# Fitting a nanobody to the VapC ribonuclease

An aromatic ring marks this site: a phenylalanine on a helix, with leucines nearby and charged side chains around the rim. The target is the ribonuclease VapC from a Nitrospirota bacterium, and the binder is a nanobody. The structures are computed, and every judgment of binding comes from a prediction about the interface, with nothing measured.

Target sequence: MNDYLLDSDVIIWFLRGKKEVVAFLKNLPKERLLGCSPLSIIEIKLGVRKGEEDATNQFFNALKIWEMDREIAEEAAGYIVSYRKKGIALDFVDATIAATCKLRNLTLLTYNSDHYPMQDIAKYKMPQLTM

Starting nanobody: EVQLVESGGGLVQPGGSLRLSCAASGSISDIGALAWYRQAPGKGRELVAGINPLDRITYADSVKGRFTISRDNAKNTLYLQMNSLRPEDTAVYYCAFKDVRLSSPGPRAYWGQGTLVTVSS

Co-folded model of the target and the binder:
Amino acid sequence: MNDYLLDSDVIIWFLRGKKEVVAFLKNLPKERLLGCSPLSIIEIKLGVRKGEEDATNQFFNALKIWEMDREIAEEAAGYIVSYRKKGIALDFVDATIAATCKLRNLTLLTYNSDHYPMQDIAKYKMPQLTM
Amino acid sequence: EVQLVESGGGLVQPGGSLRLSCAASGSISDIGALAWYRQAPGKGRELVAGINPLDRITYADSVKGRFTISRDNAKNTLYLQMNSLRPEDTAVYYCAFKDVRLSSPGPRAYWGQGTLVTVSS
């Protein structure tokens, strides 16, 4: 079984206390790492309010941070170029997250699966959100 | 509005055991870090053991294999089982809750008053 990589949207739902997401993440197998891209740290911290920074750091300290290196950057660029030829503009962050999942054998957890058209990464079937 | 109250500290001989309890009053978010910290005289406060917001447990290297953190959600209580105690474990032990929920009202961190553990022959 692969370790897991959390997309930013899943992290935001967790930090907002959405019960389905909280229960789901807490029940994932303990022997598997949960991680994220450092780009998700950027995205989340852009929205952090005064007084939330220490709590946000506490959360990220609970995750494996899968660093971007040259190999991941080159794979992300390959995704962007390849899908551009198909008329699909991949977001820079999404391409990097996909490349990380591919090269580190991670299963992506996201509610935005349509942002990840590539078929060479594992995507988890997320539980349904109730609004 | 949350209060944390530690108990179970005391004097114990080297090699002995103690069980610390931390009872929480009030509503504690289901997404937060629960932890035991300790502070020896003249030193800074250090993490001993924690349960992170994803329910994963961490121990300081100095206590691994000797201490066990646990909680009882029905009793709203955090525990620290301390075995094979050493003089170096002498400290005031504090429990802490750190809320990670975004836009949460009130204080982000709560601390107990501490309970003294003395390990001496």
């Amino acid at each position: 079984m692969n370790d897991y990589l959390l997309d930013s949207d899943v992290i935001i739902w967790f930090l907002r206390g959405k019960k389905e997401v909280v229960a789901f993440l807490k029940n994932l197998p303990k022997e598997r790492l949960l991680g994220c891209s450092p780009l998700s740290i950027i995205e989340i911290k852009l929205g952090v309010r005064k007084g939330e920074e220490d709590a946000t750091n506490q959360f990220f300290n609970a995750l494996k941070i899968w660093e971007m290196d040259r190999e991941i950057a080159e794979e992300a660029a390959g995704y962007i170029v390849s899908y551009r030829k198909k008329g699909i503009a991949l977001d820079f962050v999404d391409a990097t997250i996909a490349a990380t999942c591919k090269l580190r054998n991670l299963t992506l957890l996201t509610y935005n699966s349509d942002h990840y058209p590539m078929q060479d990464i594992a995507k988890y079937k997320m539980p349904q959100l109730t609004m | 509005e949350v209060q944390l109250v530690e108990s179970g500290g005391g004097l114990v001989q080297p090699g002995g055991s103690l069980r610390l309890s931390c009872a929480a009053s009030g509503s504690i978010s289901d997404i937060g870090a629960l932890a035991w910290y300790r502070q020896a005289p003249g030193k800074g406060r250090e993490l001993v053991a924690g349960i992170n917001p994803l329910d994963r447990i961490t121990y300081a290297d100095s206590v691994k294999g000797r201490f066990t953190i646990s909680r009882d959600n029905a009793k709203n209580t955090l525990y620290l089982q301390m075995n094979s105690l050493r003089p170096e474990d002498t400290a005031v032990y504090y429990c802490a809750f750190k809320d990670v929920r975004l836009s949460s009202p009130g204080p982000r961190a709560y601390w107990g008053q501490g309970t003294l553990v003395t390990v001496s022959s």

Numbering is sequential along each chain, without an antibody scheme. Mutations are always in the nanobody, and each candidate is compared with the parent, the best design so far.

## Candidate 1

Glutamate replaces Asp30 in CDR1, whose backbone hydrogen-bonds to target Lys26, and isoleucine replaces Val100 in CDR3, which rests on target Leu15 and Ala55. Swapping these in leaves a weaker predicted binder. The backbone bond survives and Ile100 also reaches target Gln58 and Phe59, so the contacts do not explain the loss.

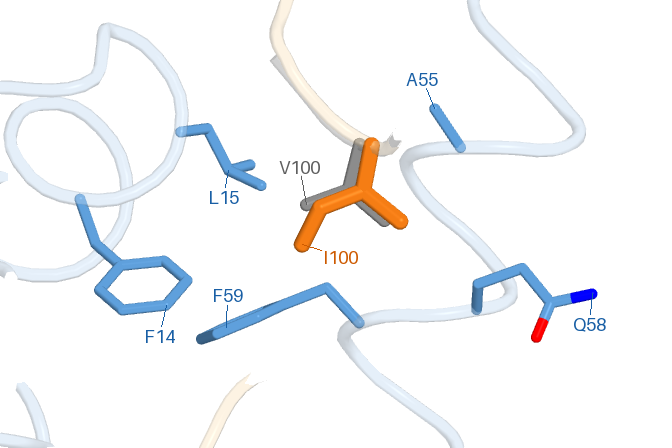
Isoleucine in place of Val100, with the old side chain gray, the new one orange, and target residues including Leu15, Ala55 and Phe59 blue. The close-ups each come from a single predicted structure, whose polar contacts are dashed; some don't hold up in repeat predictions, and the text doesn't count them.

## Candidate 2

Phenylalanine replaces Leu54 in CDR2, which nestles among target Phe14, Leu25, Leu34 and Phe59. Histidine replaces Lys98 in CDR3, against target Gln58. The pair shifts predicted binding favorably, and this becomes the parent. Phe54 keeps the leucine's partners and adds target Ala62 and Leu63, while His98 stays on Gln58. A ring probably fills this hydrophobic pocket more fully, though the histidine may contribute.

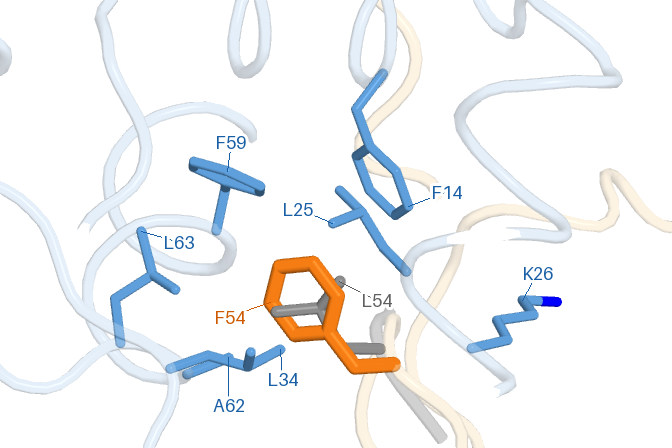
Phenylalanine in place of Leu54, among target Phe14, Leu25, Leu34, Phe59, Ala62 and Leu63.

## Candidate 3

Arginine replaces His98, against target Gln58, and leucine replaces Val100, now touching target Leu15 and Phe59. Predicted binding drops. Arg98 only grazes target Asp54 and Gln58, and Leu100 shifts to Ala55 and Gln58. These neighboring mutations may fit poorly together here.

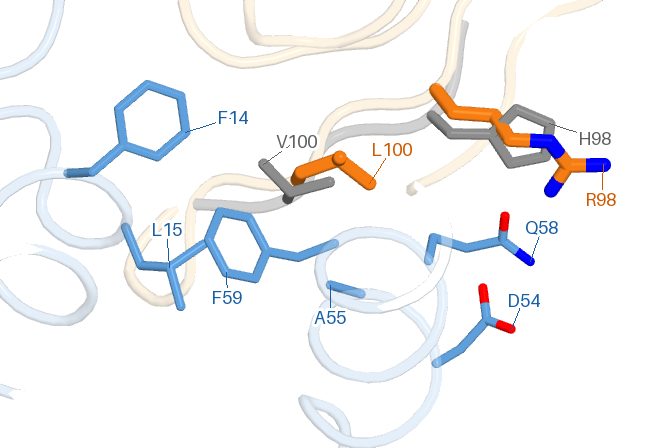
Leucine in place of Val100 and arginine in place of His98, near target Leu15, Asp54, Ala55 and Gln58.

## Candidate 4

Valine replaces Ile31 in CDR1, which meets target Phe14, Leu15 and Val22. Serine replaces Thr58 and leucine replaces Ala109, both without lasting target contact. The computed call is better, and all three carry forward. Val31 gives up Leu15, the other two stay clear of the target, and the nanobody's Val100 picks up target Ala55. The contacts offer no clear explanation.

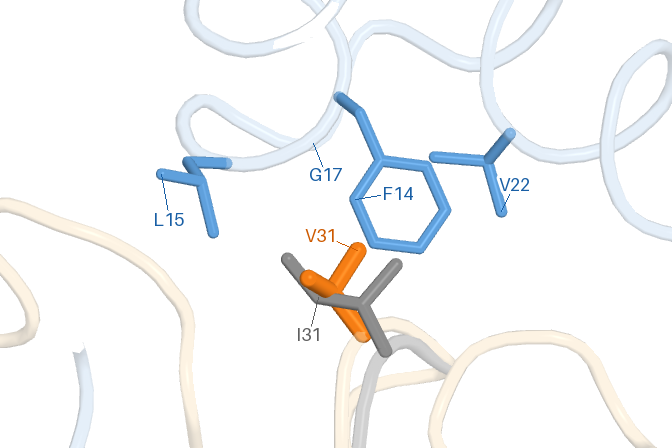
Valine in place of Ile31, beside target Phe14, Leu15 and Val22.

## Candidate 5

Tryptophan replaces Arg56 in CDR2, which hydrogen-bonds to the backbone of target Pro29 and Arg32 and lies against Lys30 and Leu34. Tyrosine replaces His98, against target Asp54 and Gln58. Predicted affinity is severely compromised. Tyr98 adds a bond to the Asp54 backbone, but Trp56 retains only Lys30. Losing the arginine's hydrogen bonds is the likelier cause.

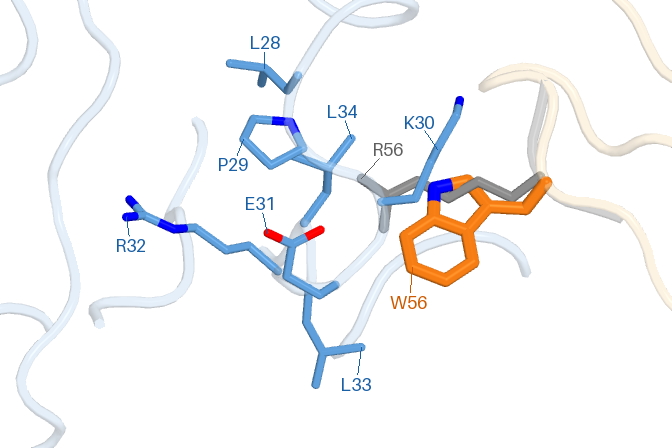
Tryptophan in place of Arg56, by target Pro29, Lys30, Arg32 and Leu34.

## Candidate 6

Histidine replaces Arg56 on that same target loop, and threonine replaces Asp99, which skims target Ala55. The nanobody ends up binding far worse in the model. Thr99 changes little, and the nanobody's Arg101 gains a bond to target Arg16. His56 touches only Lys30, and is probably too short to reach the loop's carbonyls.

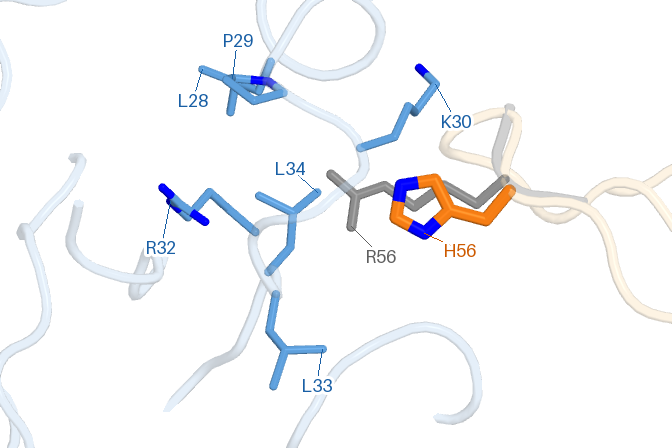
Histidine in place of Arg56, by target Pro29, Lys30 and Arg32.

## Candidate 7

Glycine replaces the loop-binding Arg56, and glutamate replaces Arg108 in CDR3, which forms a salt bridge with target Glu52. These swaps leave a much weaker predicted binder. Gly56 has no stable contact, and Glu108 merely brushes target Ala55. Both arginines lose their polar partners, so either could be responsible.

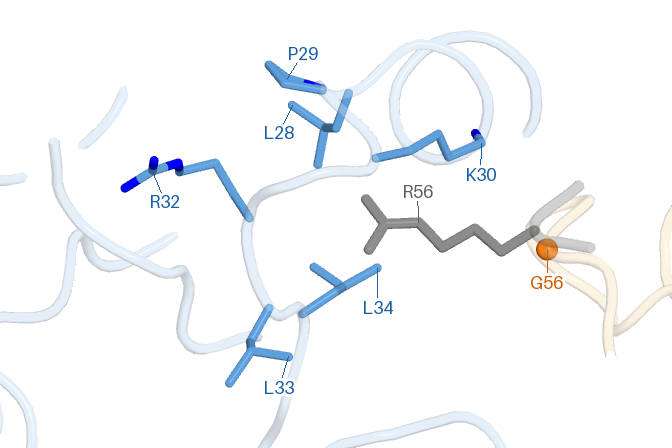
Glycine in place of Arg56, by target Pro29, Lys30 and Arg32.

## Candidate 8

Tryptophan replaces Asp30, backbone-bonded to target Lys26, and asparagine replaces His98, against target Asp54 and Gln58. Glutamine replaces Leu102 in CDR3, which touches target Leu15 and Glu52 and pairs backbones with Leu15. Modelled binding shifts unfavorably. The backbone bonds persist, but Gln102 loses Glu52, Asn98 moves to target Ala55, and the nanobody's Val100 loses Ala55 and Gln58. Looser CDR3 packing is a plausible cause.

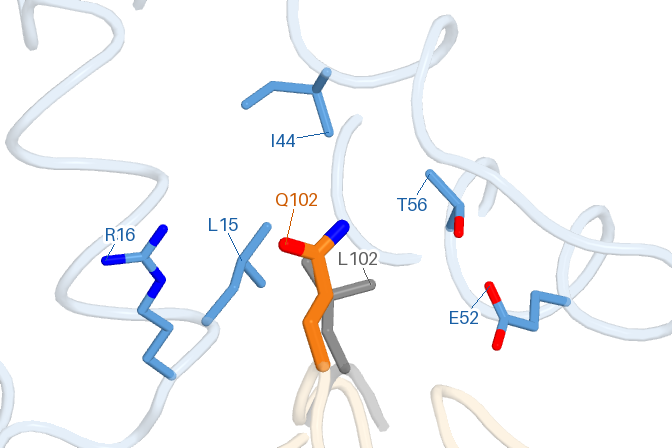
Glutamine in place of Leu102, near target Leu15, Arg16 and Glu52.

## Candidate 9

Isoleucine replaces Ala33 in CDR1, at the fringe of target Gln58, and leucine replaces Val100, on target Leu15, Ala55 and Gln58. Predicted binding rises, giving a new parent. Ile33 stays peripheral, Leu100 trades Leu15 for Phe59, and the nanobody's Val31 and Pro53 gain target Leu15 and Ala62, respectively. The hydrophobic face seems to seat more snugly. Leu100 also appeared in candidate 3, so its value may depend on its neighbors.

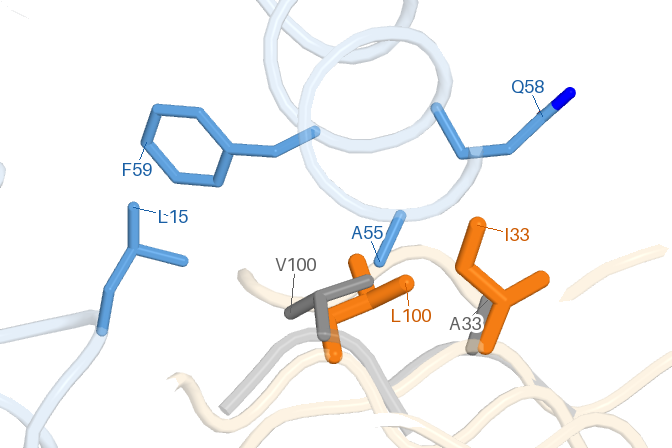
Leucine in place of Val100 and isoleucine in place of Ala33, near target Leu15, Ala55, Gln58 and Phe59.

## Candidate 10

Glycine replaces Leu102, against target Leu15 and Glu52, and lysine replaces Ser103, just within reach of target Arg16. The computed call is worse. Gly102 keeps only its backbone pairing with Leu15, while Lys103 bonds through its backbone to Glu52 but brings positive charge near target Arg16 and Arg49. Lost packing and repulsion could both matter.

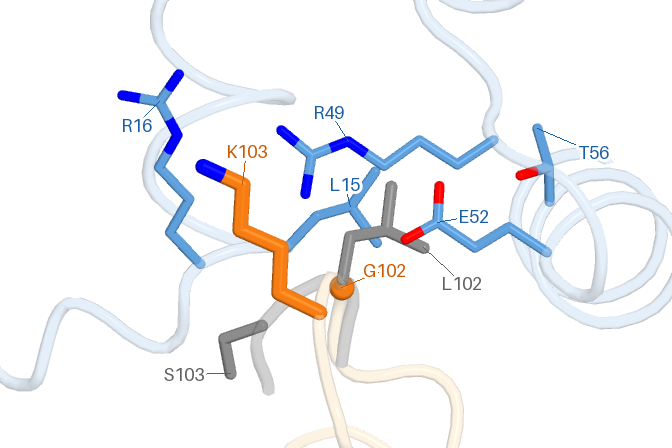
Glycine in place of Leu102 and lysine in place of Ser103, near target Leu15, Arg16, Arg49 and Glu52.

## Candidate 11

Threonine replaces Val31, on target Phe14 and Leu15; asparagine replaces Arg56, bonded to the target loop; and phenylalanine replaces Arg101, which grazes target Leu15 and Gly17. Predicted affinity is badly compromised. The model cannot place this nanobody reliably, so no new contacts can be read, though the result resembles the earlier losses of Arg56.

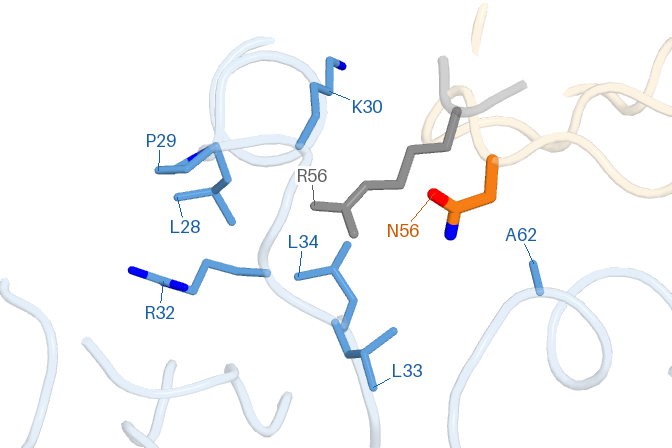
Asparagine in place of Arg56, with target Pro29, Lys30 and Arg32.

## Candidate 12

Serine replaces Val31, on target Phe14 and Leu15; valine replaces Pro53, on target Phe14 and Ala62; and lysine replaces the lightly engaged Arg101. The nanobody ends up binding worse in the prediction. Lys101 settles against target Arg16 and Gly17, but Ser31 makes only glancing contact and Val53 loses Ala62. Thinner nonpolar cover around Phe14 probably costs more than the lysine adds.

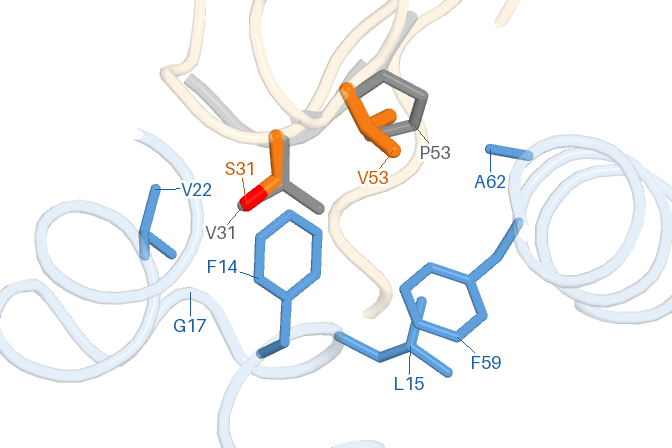
Valine in place of Pro53 and serine in place of Val31, around target Phe14, Leu15 and Ala62.

## Candidate 13

Serine replaces Asp55, salt-bridged to target Lys26, and isoleucine replaces Arg56, bonded to the backbone of target Pro29 and Arg32. The swaps leave a far weaker predicted binder. Ser55 hardly engages, Ile56 has no lasting contact, and the nanobody's Phe54 loses its backbone bond to target Lys30. The nanobody's Asp30 takes up a salt bridge with Lys26, apparently too little to offset CDR2's loosened grip.

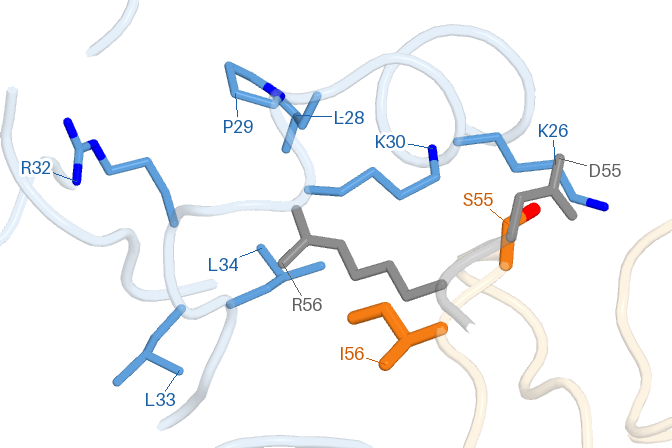
Isoleucine in place of Arg56 and serine in place of Asp55, by target Lys26, Pro29, Lys30 and Arg32.

## Candidate 14

Arginine replaces His98, against target Asp54 and Gln58, and leucine replaces Arg101, at the edge of target Leu15 and Gly17. Predicted binding remains about where it was, and the parent stands. Arg98 forms a salt bridge with Asp54, and Leu101 leans on target Arg16. An exposed salt bridge may barely repay the cost of shedding water.

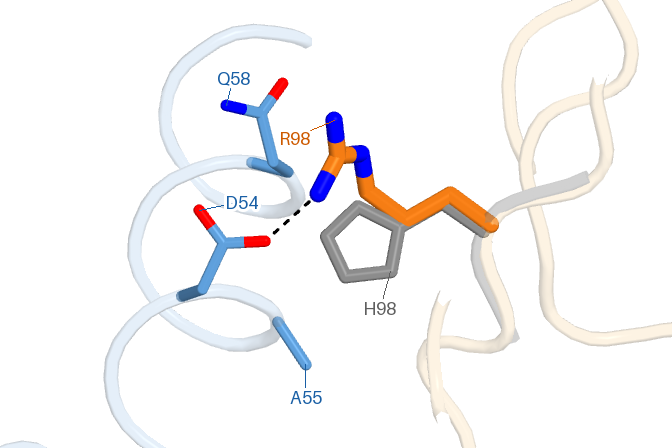
Arginine in place of His98, near target Asp54, Ala55 and Gln58.

## Candidate 15

Asparagine replaces Leu100, on target Ala55, Gln58 and Phe59, and leucine replaces Ser103, which skims target Arg16. Modelled binding drops sharply. Leu103 meets target Arg49 and bonds through its backbone to Glu52, while Asn100 keeps just a hydrogen bond to the Ala55 backbone. An amide is probably a poor substitute on this nonpolar patch.

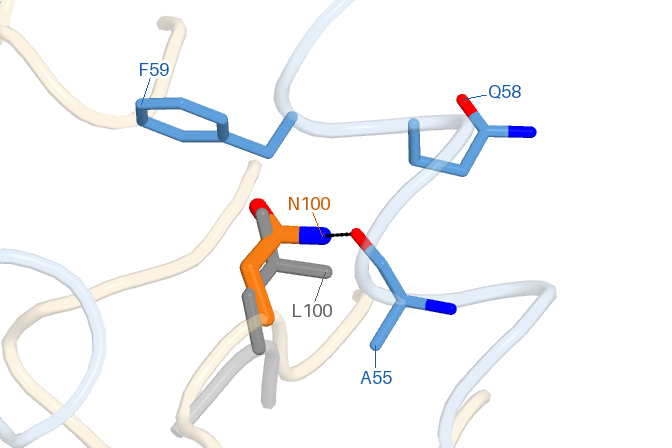
Asparagine in place of Leu100, near target Ala55, Gln58 and Phe59.

## Candidate 16

Aspartate replaces Asn52, on target Ala62; arginine replaces His98, against target Asp54 and Gln58; and glycine replaces Ser103, near target Arg16. The computed call is no real difference, so the parent stays. The nanobody's Asp52 keeps Ala62, and Gly103 bonds through its backbone to target Glu52. Arg98 again bridges to Asp54 without an evident net gain.

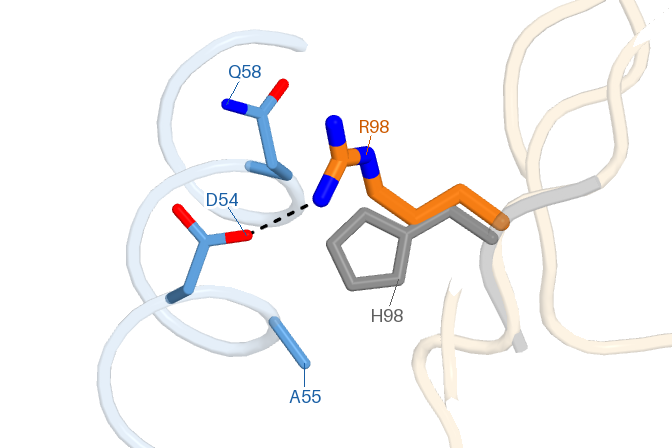
Arginine in place of His98, beside target Asp54 and Gln58.

## The resulting design

Candidate 9 is the best overall, with a confidently modelled interface and far better predicted binding than the start. It carries Val31, Ile33, Phe54, Ser58, His98, Leu100 and Leu109.

Final sequence: EVQLVESGGGLVQPGGSLRLSCAASGSISDVGILAWYRQAPGKGRELVAGINPFDRISYADSVKGRFTISRDNAKNTLYLQMNSLRPEDTAVYYCAFHDLRLSSPGPRLYWGQGTLVTVSS

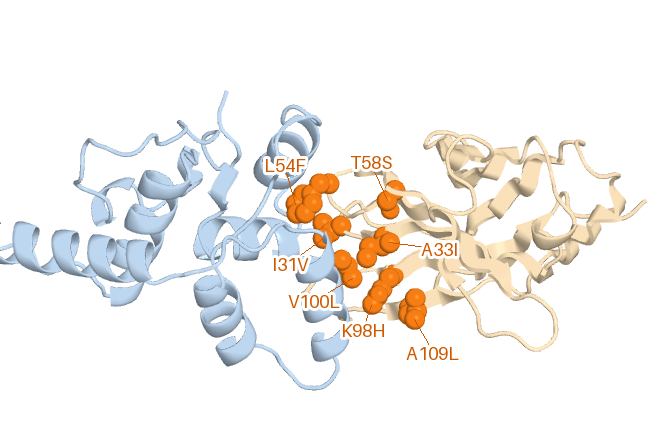
The whole final complex, with the target pale blue, the nanobody pale orange, and side chains that differ from the start as orange spheres.

## What this target wants

The predictions favor a hydrophobic center held by polar contacts at its rim, although mutations always came in groups and individual roles are inferred. In CDR2, they favor phenylalanine at 54, filling the pocket formed by target Phe14, Leu25, Leu34 and Phe59. Beside it belong aspartate at 55, paired with target Lys26, and arginine at 56, bonding to the backbone of target Pro29 and Arg32. Every candidate lacking that arginine fares far worse, despite relieving its like-charge approach to target Lys30.

The nanobody's Val31 and Pro53 cover target Phe14, its Leu100 lies on target Ala55 and Phe59, and its Leu102 rests against target Leu15. Position 98 appears to accept histidine or arginine in the final setting, and 101 looks tolerant. The predictions argue against replacing Arg56, putting polar side chains at 31, 100 or 102, stripping 102 to glycine, or adding positive charge at 103 beside target Arg16 and Arg49.